The target was the FMN-binding protein from Cetobacterium, with this sequence: MRKLNVSLGIILLGSLAFANLNDGEYRAEQDKYDKRGWKVFLDLKVENQKITGAKFDYVNKEGAYKSQDKAYNEKYKEICNVDVPELASHIEKSFIKTQNPEDIDALAGATESIVQFKVLAKAAMKASENKDKSIVLVNVK

The starting design was a 90-residue minibinder: SLAKALNGDPESFYKIMGGTVRKLFQMGLSKNEKAKNIKVDYRKEAKKIYKKSKELTKNEKNSEEVRDIFLDVSDEFIEEVIKENLGLNQ

In silico complex, binder last:
């Protein structure tokens, strides 16, 4: 009756909890420009079934990035103590480190950006699971 | 936070946001060589910014929009200070 359960422990270490991501590049973005003319997006890179690249930013109709608007970001930082490039880098690094959009470390001044990120990341990861290279349009709110 | 400061009284707003208002004025004034040495009554300007920002945001629930409205209002009063001190009023 005693199962020789040493092999059971080994079987349980077989990484059954890992995400089933397919290699490639994937994009999720906000379906509509907000009232200030920005869309949030996430570019996702998967290599060897792991997230190895992430780019989180906002783009306007002219193709400009919010993270690169120096005048806006100087003022943003005075209110929030972080700016768009810093909050984007935090999100990207935490996502790559944890491999899980739900495990992003909280960052003061970036709560709404992190909420938007989670919606985009789940959509981009789902696209990766499905080998769907088309841009996924989401309602981030 | 900014939204919390705007929901308080003007004195509480100044205690929380006065340093930020001062830095925003310094940034705005430094971009104009003729304006960079203007002496600003930051407490007076902060009250103006508070009053207008509070009115414009009283029904706004998006904290990012509240921040952007506050920045727009701040820029408005910075420009007014420049115009008044450099004689640019029509």
């Amino acid at each position: 009756m005693r199962k020789l359960n040493v092999s059971l422990g080994i079987i349980l270490l077989g990484s059954l909890a890992f995400a089933n991501l397919n290699d490639g590049e994937y994009r999720a973005e906000q379906d509509k420009y907000d009232k200030r003319g920005w869309k949030v997006f996430l570019d996702l890179k998967v290599e060897n079934q792991k997230i190895t690249g992430a780019k989180f930013d906002y783009v306007n109709k002219e193709g400009a990035y919010k993270s690169q608007d120096k005048a806006y970001n100087e003022k943003y930082k005075e209110i929030c103590n972080v700016d768009v490039p810093e909050l984007a880098s935090h999100i990207e690094k935490s996502f790559i480190k944890t491999q899980n959009p739900e495990d992003i470390d909280a960052l003061a001044g970036a709560t709404e950006s992190i909420v938007q990120f989670k919606v985009l990341a789940k959509a981009a990861m789902k696209a990766s699971e499905n080998k769907d290279k088309s841009i996924v349009l989401v309602n981030v709110k | 936070s900014l939204a919390k400061a705007l929901n308080g009284d003007p004195e509480s707003f100044y205690k929380i946001m006065g340093g930020t208002v001062r830095k925003l004025f310094q940034m705005g004034l430094s971009k104009n060589e003729k304006a960079k040495n203007i002496k600003v009554d930051y407490r007076k300007e902060a009250k103006k910014i508070y009053k207008k920002s509070k009115e414009l945001t009283k029904n706004e629930k998006n904290s990012e929009e509240v921040r952007d409205i506050f920045l727009d209002v701040s820029d408005e009063f910075i420009e007014e200070v420049i115009k008044e001190n450099l004689g640019l009023n029509q």

All structures and binding outcomes described here were computed, not measured.

Round 1 tried N62E, replacing a binder loop residue that only grazed target E112. Given this replacement, the variant was expected to fall far short of the starting design in binding. No reliable pose emerged, so repulsion between the new glutamate and target E112 was only a possible cause. The starting sequence remained the working design.

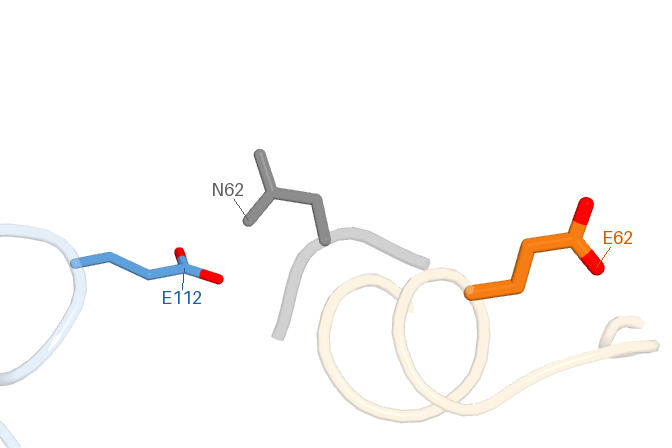
N62E is laid onto the earlier pose near target E112, with the old side chain gray, the new one orange and target residues blue. Here and below, any dashes link polar atoms that lie close in one sampled model; the discussion ignores those that don't recur across predictions.

Round 2 combined L24F/E60R. Binder L24, in helix 2, had rested against target K75, and loop residue E60 had formed a salt bridge with target K35. Scoring the pair suggested much poorer predicted binding. The complex could not be modelled with confidence. A bulkier ring or an arginine facing lysine could each have been responsible.

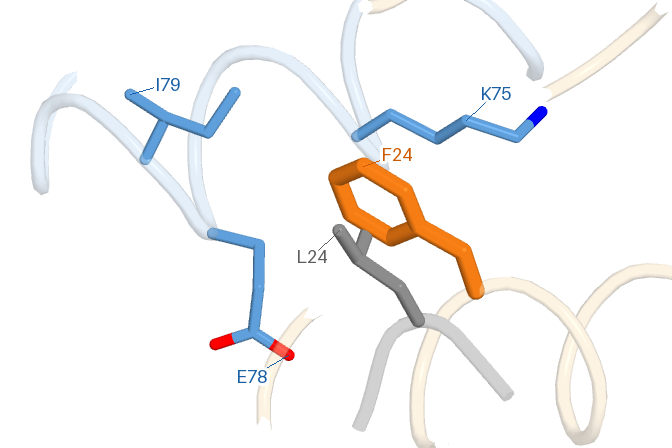
L24F is shown with target K75, E78 and I79.

Round 3 tested N62R/F70V, where the asparagine had brushed target E112 and the phenylalanine, in helix 4, had leaned on target I79. Upon these replacements, the complex was predicted to form far less readily. Its geometry was uncertain. Valine may have withdrawn hydrophobic cover from target I79, or the binder loop may have needed its asparagine.

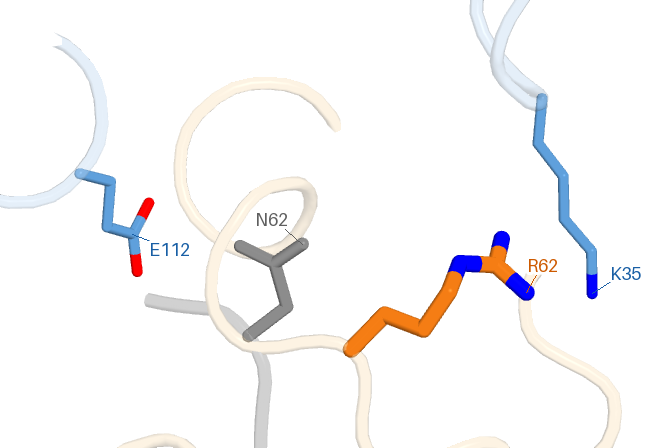
N62R is shown with target K35 and E112.

Round 4 introduced S63Y/R67Y in helix 4. The serine had hydrogen-bonded to target E112, while the arginine had hydrogen-bonded to target Y72 and lain across Y76, I79 and C80. Relative to the working design, the modelled variant probably bound better. Binder Y67 kept the packing without the hydrogen bond, Y63 only skimmed target E112, and binder E64 no longer sat close to that residue's like charge. Eased repulsion, or an uncharged side chain on a hydrophobic patch, may have helped. Both replacements were carried forward.

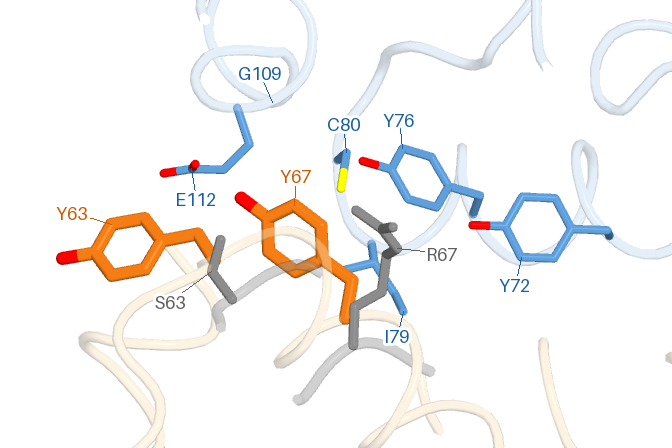
S63Y/R67Y is shown with target Y72, Y76, I79, C80, G109 and E112.

Round 5 made N7G in helix 1, at a position with no lasting target contact. In simulations of the complex, the variant was predicted to bind far less favorably than the working design. It gave no dependable pose, and the contacts did not explain the loss.

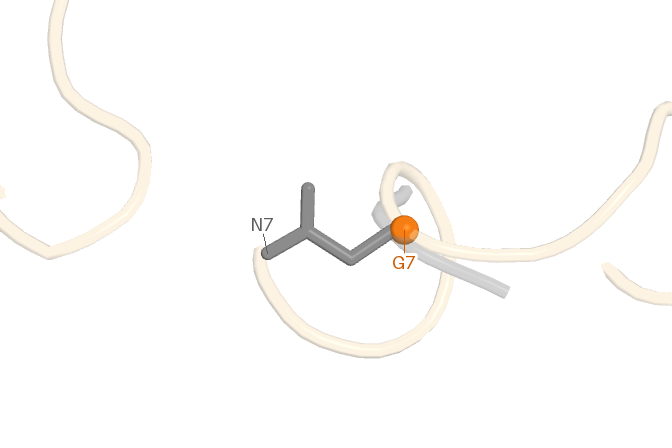
N7G is shown, with no target residue near enough to draw.

Round 6 paired S12E/D68A. Binder S12, in helix 2, had no persistent target contact, whereas D68, in helix 4, had made a salt bridge with target R36 and a hydrogen bond with target Y72. Given this pair, the variant was expected to trail the working design by a wide margin. Binder E12 stayed out of contact, and A68 touched target R36 but made neither polar bond. Losing those bonds was the likelier cause, though it was not isolated.

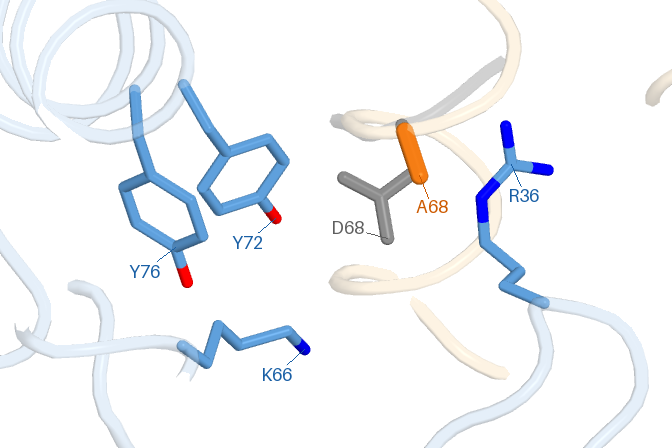
D68A is shown with target R36, K66, Y72 and Y76.

Round 7 tried Y67V, at the tyrosine covering target Y76, I79 and C80. Scoring it suggested much better predicted binding. Valine touched the same residues, while binder E64 gained contact with target A110 and a hydrogen bond to the backbone of target T111. Binder L71 also reached target Y76, although E65 lost its packing against target K35. The compact side chain plausibly let helix 4 settle more closely while still covering the hydrophobic patch. Y67V joined the working design.

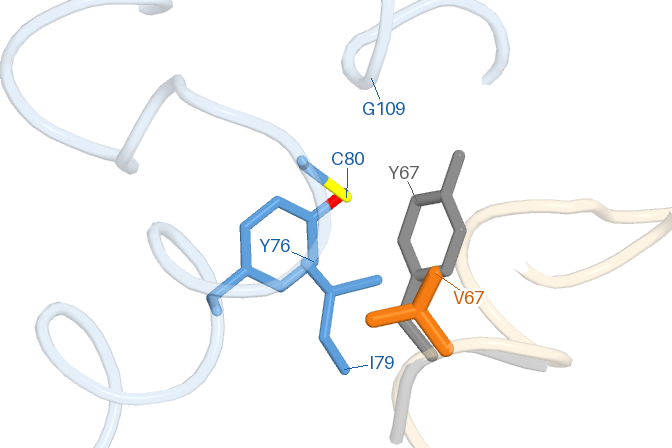
Y67V is shown with target Y76, I79, C80 and G109.

Round 8 combined N7G/L71I. Binder N7 still lacked a steady partner, and L71, in helix 4, had lain against target K75, Y76 and I79. Upon these replacements, the complex was predicted to form more readily. Binder G7 stayed out of contact, while I71 added target Y72 to the leucine's contacts. Binder T20 gained a hydrogen bond to target E78 and contact with I79, and binder Y63 met target G109. Isoleucine's branching may have fitted this surface better, but it was not tested alone, and why glycine was now tolerated was unclear. Both replacements were kept.

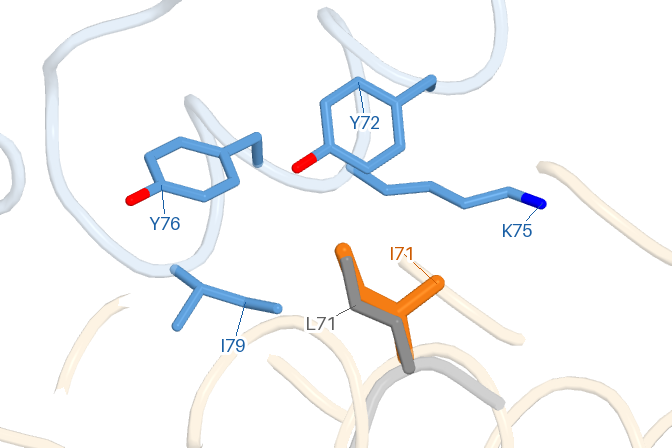
L71I is shown with target Y72, K75, Y76 and I79.

Round 9 tested E65Q, at a helix 4 glutamate that had formed salt bridges with target K35 and R36. In simulations, the variant was predicted to bind less favorably than the working design. Glutamine only grazed target D34 and R36, and binder T20 lost its hydrogen bond to target E78. Since glutamine is about the size of glutamate, the missing charge was the likely cause.

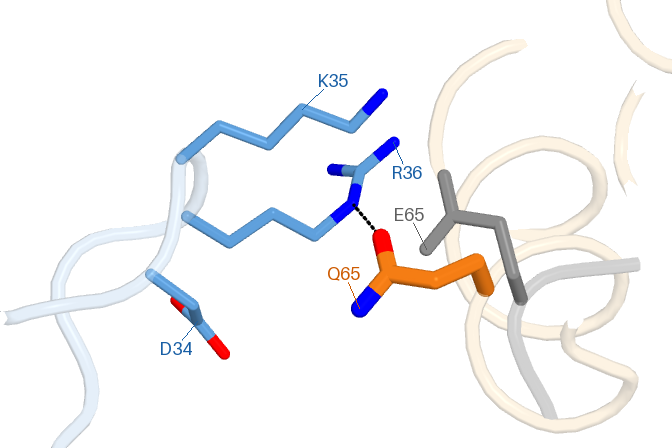
E65Q is shown with target D34, K35 and R36.

Round 10 made I71W, where isoleucine had nestled among target Y72, K75, Y76 and I79. Given tryptophan, the variant was expected to fall far below the working design in binding. No trustworthy pose was found, perhaps because the indole ring was too large for the space.

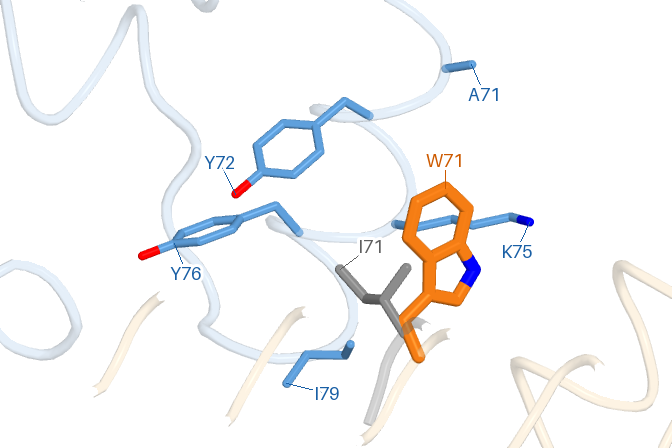
I71W is shown with target A71, Y72, K75, Y76 and I79.

Round 11 tried L2I/I71W, changing the same isoleucine along with a helix 1 leucine that had touched target I79. Scoring the pair suggested much poorer computed binding. The binder's placement was again uncertain. L2I did not rescue the tryptophan, and its own effect could not be separated.

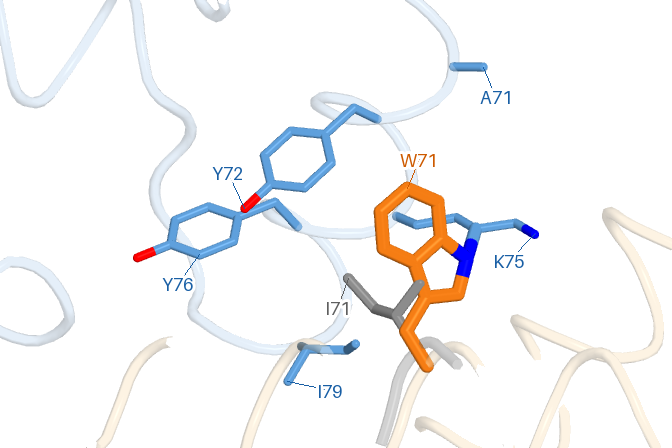
I71W is shown among target A71, Y72, K75, Y76 and I79.

Round 12 introduced N62Y, at the loop asparagine that by now rested on target E112. Upon this replacement, the complex was predicted to form far less readily. There was no reliable pose to inspect. Acidic, basic and aromatic replacements had all fared badly here, the basic one as part of a pair, hinting that asparagine supported the loop's shape just before helix 4.

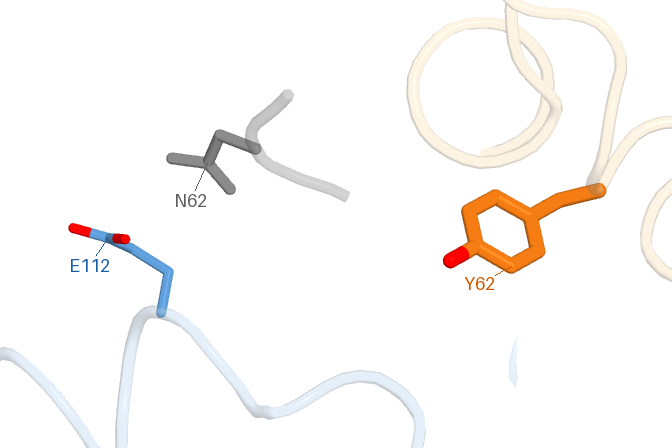
N62Y is laid onto the earlier pose beside target E112.

Round 13 paired L24H/E64F. The leucine had touched target K75. The glutamate, in helix 4, had fitted against target G109, A110, E112 and S113, hydrogen-bonding to the backbone of T111 through S113 and to the S113 side chain. Relative to the working design, the modelled variant probably bound far worse. It could not be placed with confidence. Phenylalanine's inability to accept those hydrogen bonds was a likely reason, though histidine may have contributed.

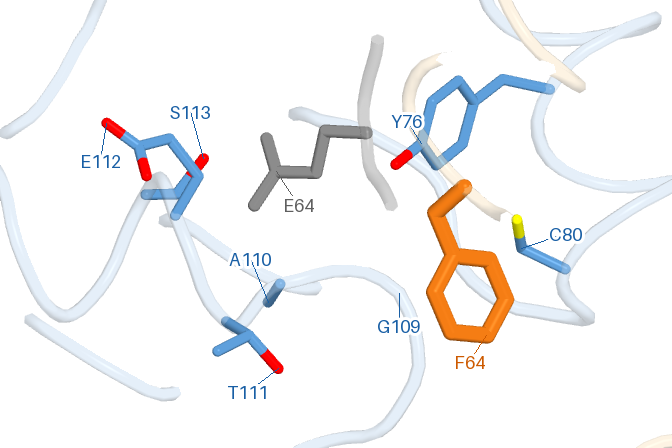
E64F is laid onto the earlier pose with target Y76, C80 and G109 through S113.

Round 14 tested E65W/D68E. Binder E65 had paired with target K35 and R36, and binder D68 with target R36 and Y72. In simulations, the variant was computed to bind much less favorably than the working design. Binder E68 preserved the aspartate's contacts and added a salt bridge to target K66, but W65 merely lay against target K35, and binder E64 lost contact with target G109 and A110. The new salt bridge apparently could not offset the losses.

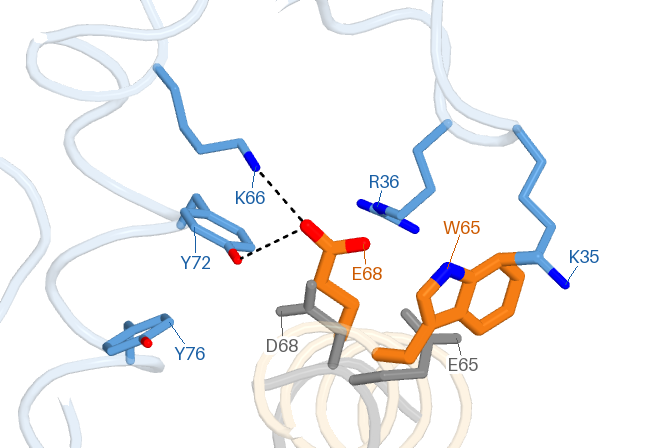
E65W/D68E is shown with target K35, R36, K66, Y72 and Y76.

Round 15 made E64N, at the glutamate hydrogen-bonded to target T111 through S113. Given asparagine, the variant was expected to fall short of the working design in binding. Binder N64 touched target E112 and hydrogen-bonded to target Y76, but the backbone bonds were gone. The shorter, neutral side chain presumably suited the start of the target helix less well, since exposed backbone amides favor a carboxylate.

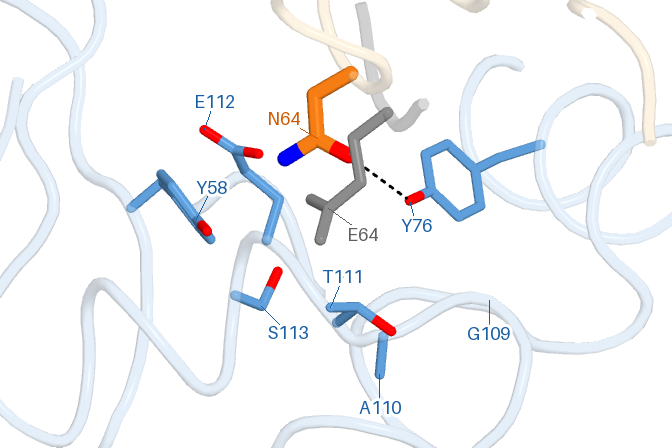
E64N is shown with target Y58, Y76 and G109 through S113.

Round 16 combined Y63P/I71M. The tyrosine had touched target G109, and the isoleucine target Y72, K75, Y76 and I79. Scoring the pair suggested roughly unchanged predicted binding. Methionine kept the isoleucine's partners, proline just brushed target T111, and binder E60 regained its salt bridge with target K35. A flexible methionine could plausibly adapt to the site, and proline is often tolerated at a helix start. The working design stayed as it was.

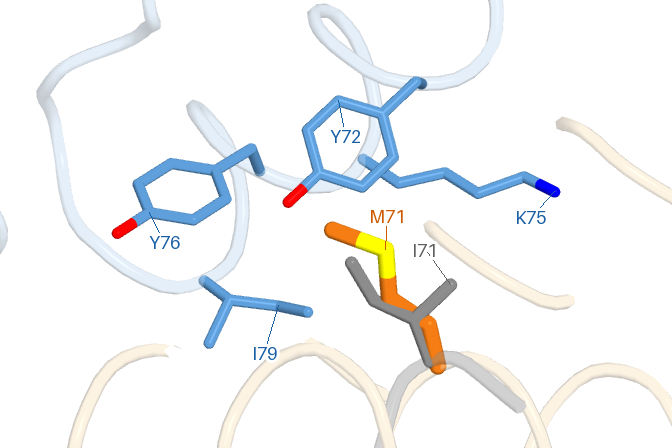
I71M is shown with target Y72, K75, Y76 and I79.

Round 17 tried Y63H, again changing the tyrosine beside target G109. Upon this replacement, the complex was predicted to form about as readily. The histidine's backbone hydrogen-bonded to target E112, and binder E60 again paired with target K35. The side chain at binder position 63 seemed to matter little, and tyrosine was retained.

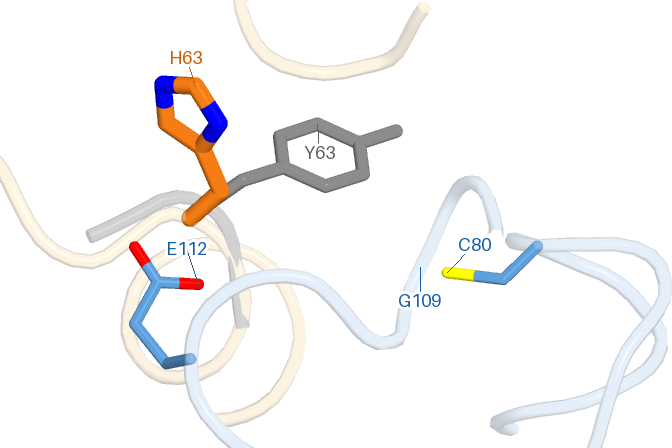
Y63H is shown with target C80, G109 and E112.

Round 18 introduced E65D/D68W, at the acids that together had engaged target K35, R36 and Y72. Relative to the working design, the modelled variant probably bound far worse. Binder D65 lost the salt bridges and sat near the like charge of target D34. Binder W68 spread over target R36, K66, Y72 and Y76 without polar bonds, and binder T20 lost hold of target E78 and I79. Broader packing apparently could not replace well-placed charges.

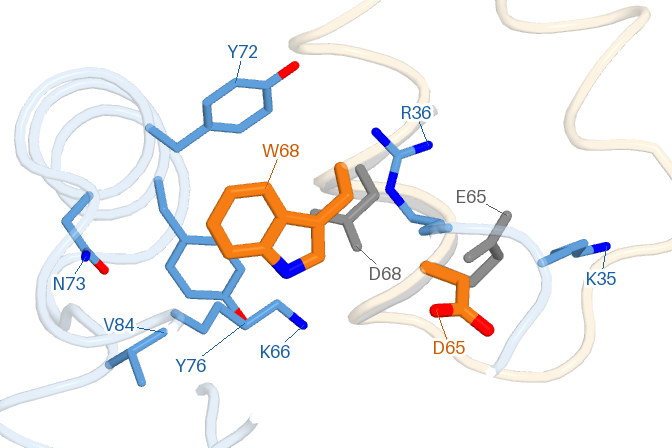
E65D/D68W is shown with target K35, R36, K66, Y72 and Y76 among the surrounding residues.

The best design overall was the working design from round 8, which carried N7G/S63Y/R67V/L71I and was predicted to bind far better than the start. Its sequence was: SLAKALGGDPESFYKIMGGTVRKLFQMGLSKNEKAKNIKVDYRKEAKKIYKKSKELTKNEKNYEEVVDIFIDVSDEFIEEVIKENLGLNQ

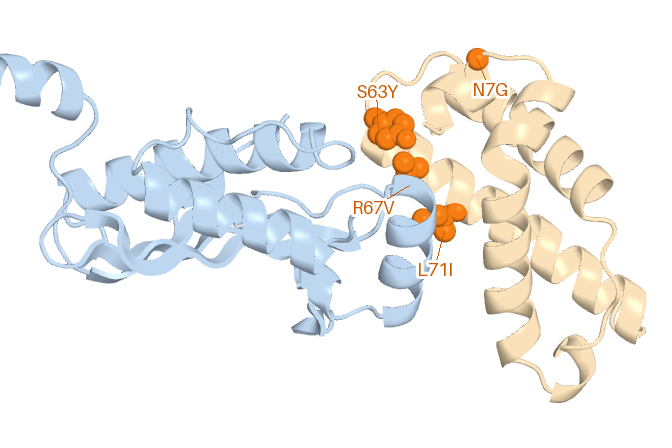
The whole final complex is shown with the target pale blue, the binder pale orange and the side chains that differ from the start as orange spheres.

Taken together, the predictions favored a binder whose helix 4 offered modestly sized hydrophobic side chains flanked by acids. Against the target patch of Y72, K75, Y76, I79 and C80, they preferred valine at binder position 67 and isoleucine, or possibly methionine, at 71. They favored glutamate at binder position 64 for the backbone of target T111 through S113, glutamate at 65 for target K35 and R36, and, judging from paired replacements, aspartate at 68 for target R36 and Y72. Binder D72 and D75, never varied, added salt bridges to target R36 and K75, while binder L2, T20, K23, L24, M27 and F70 covered the target helix between E74 and I79. Binder position 63 was permissive, but 62 did best as asparagine. The changes to avoid, by these predictions, were tryptophan at 71, a bulky ring in place of valine at 67, and neutralizing or resizing the acids at 64, 65 and 68.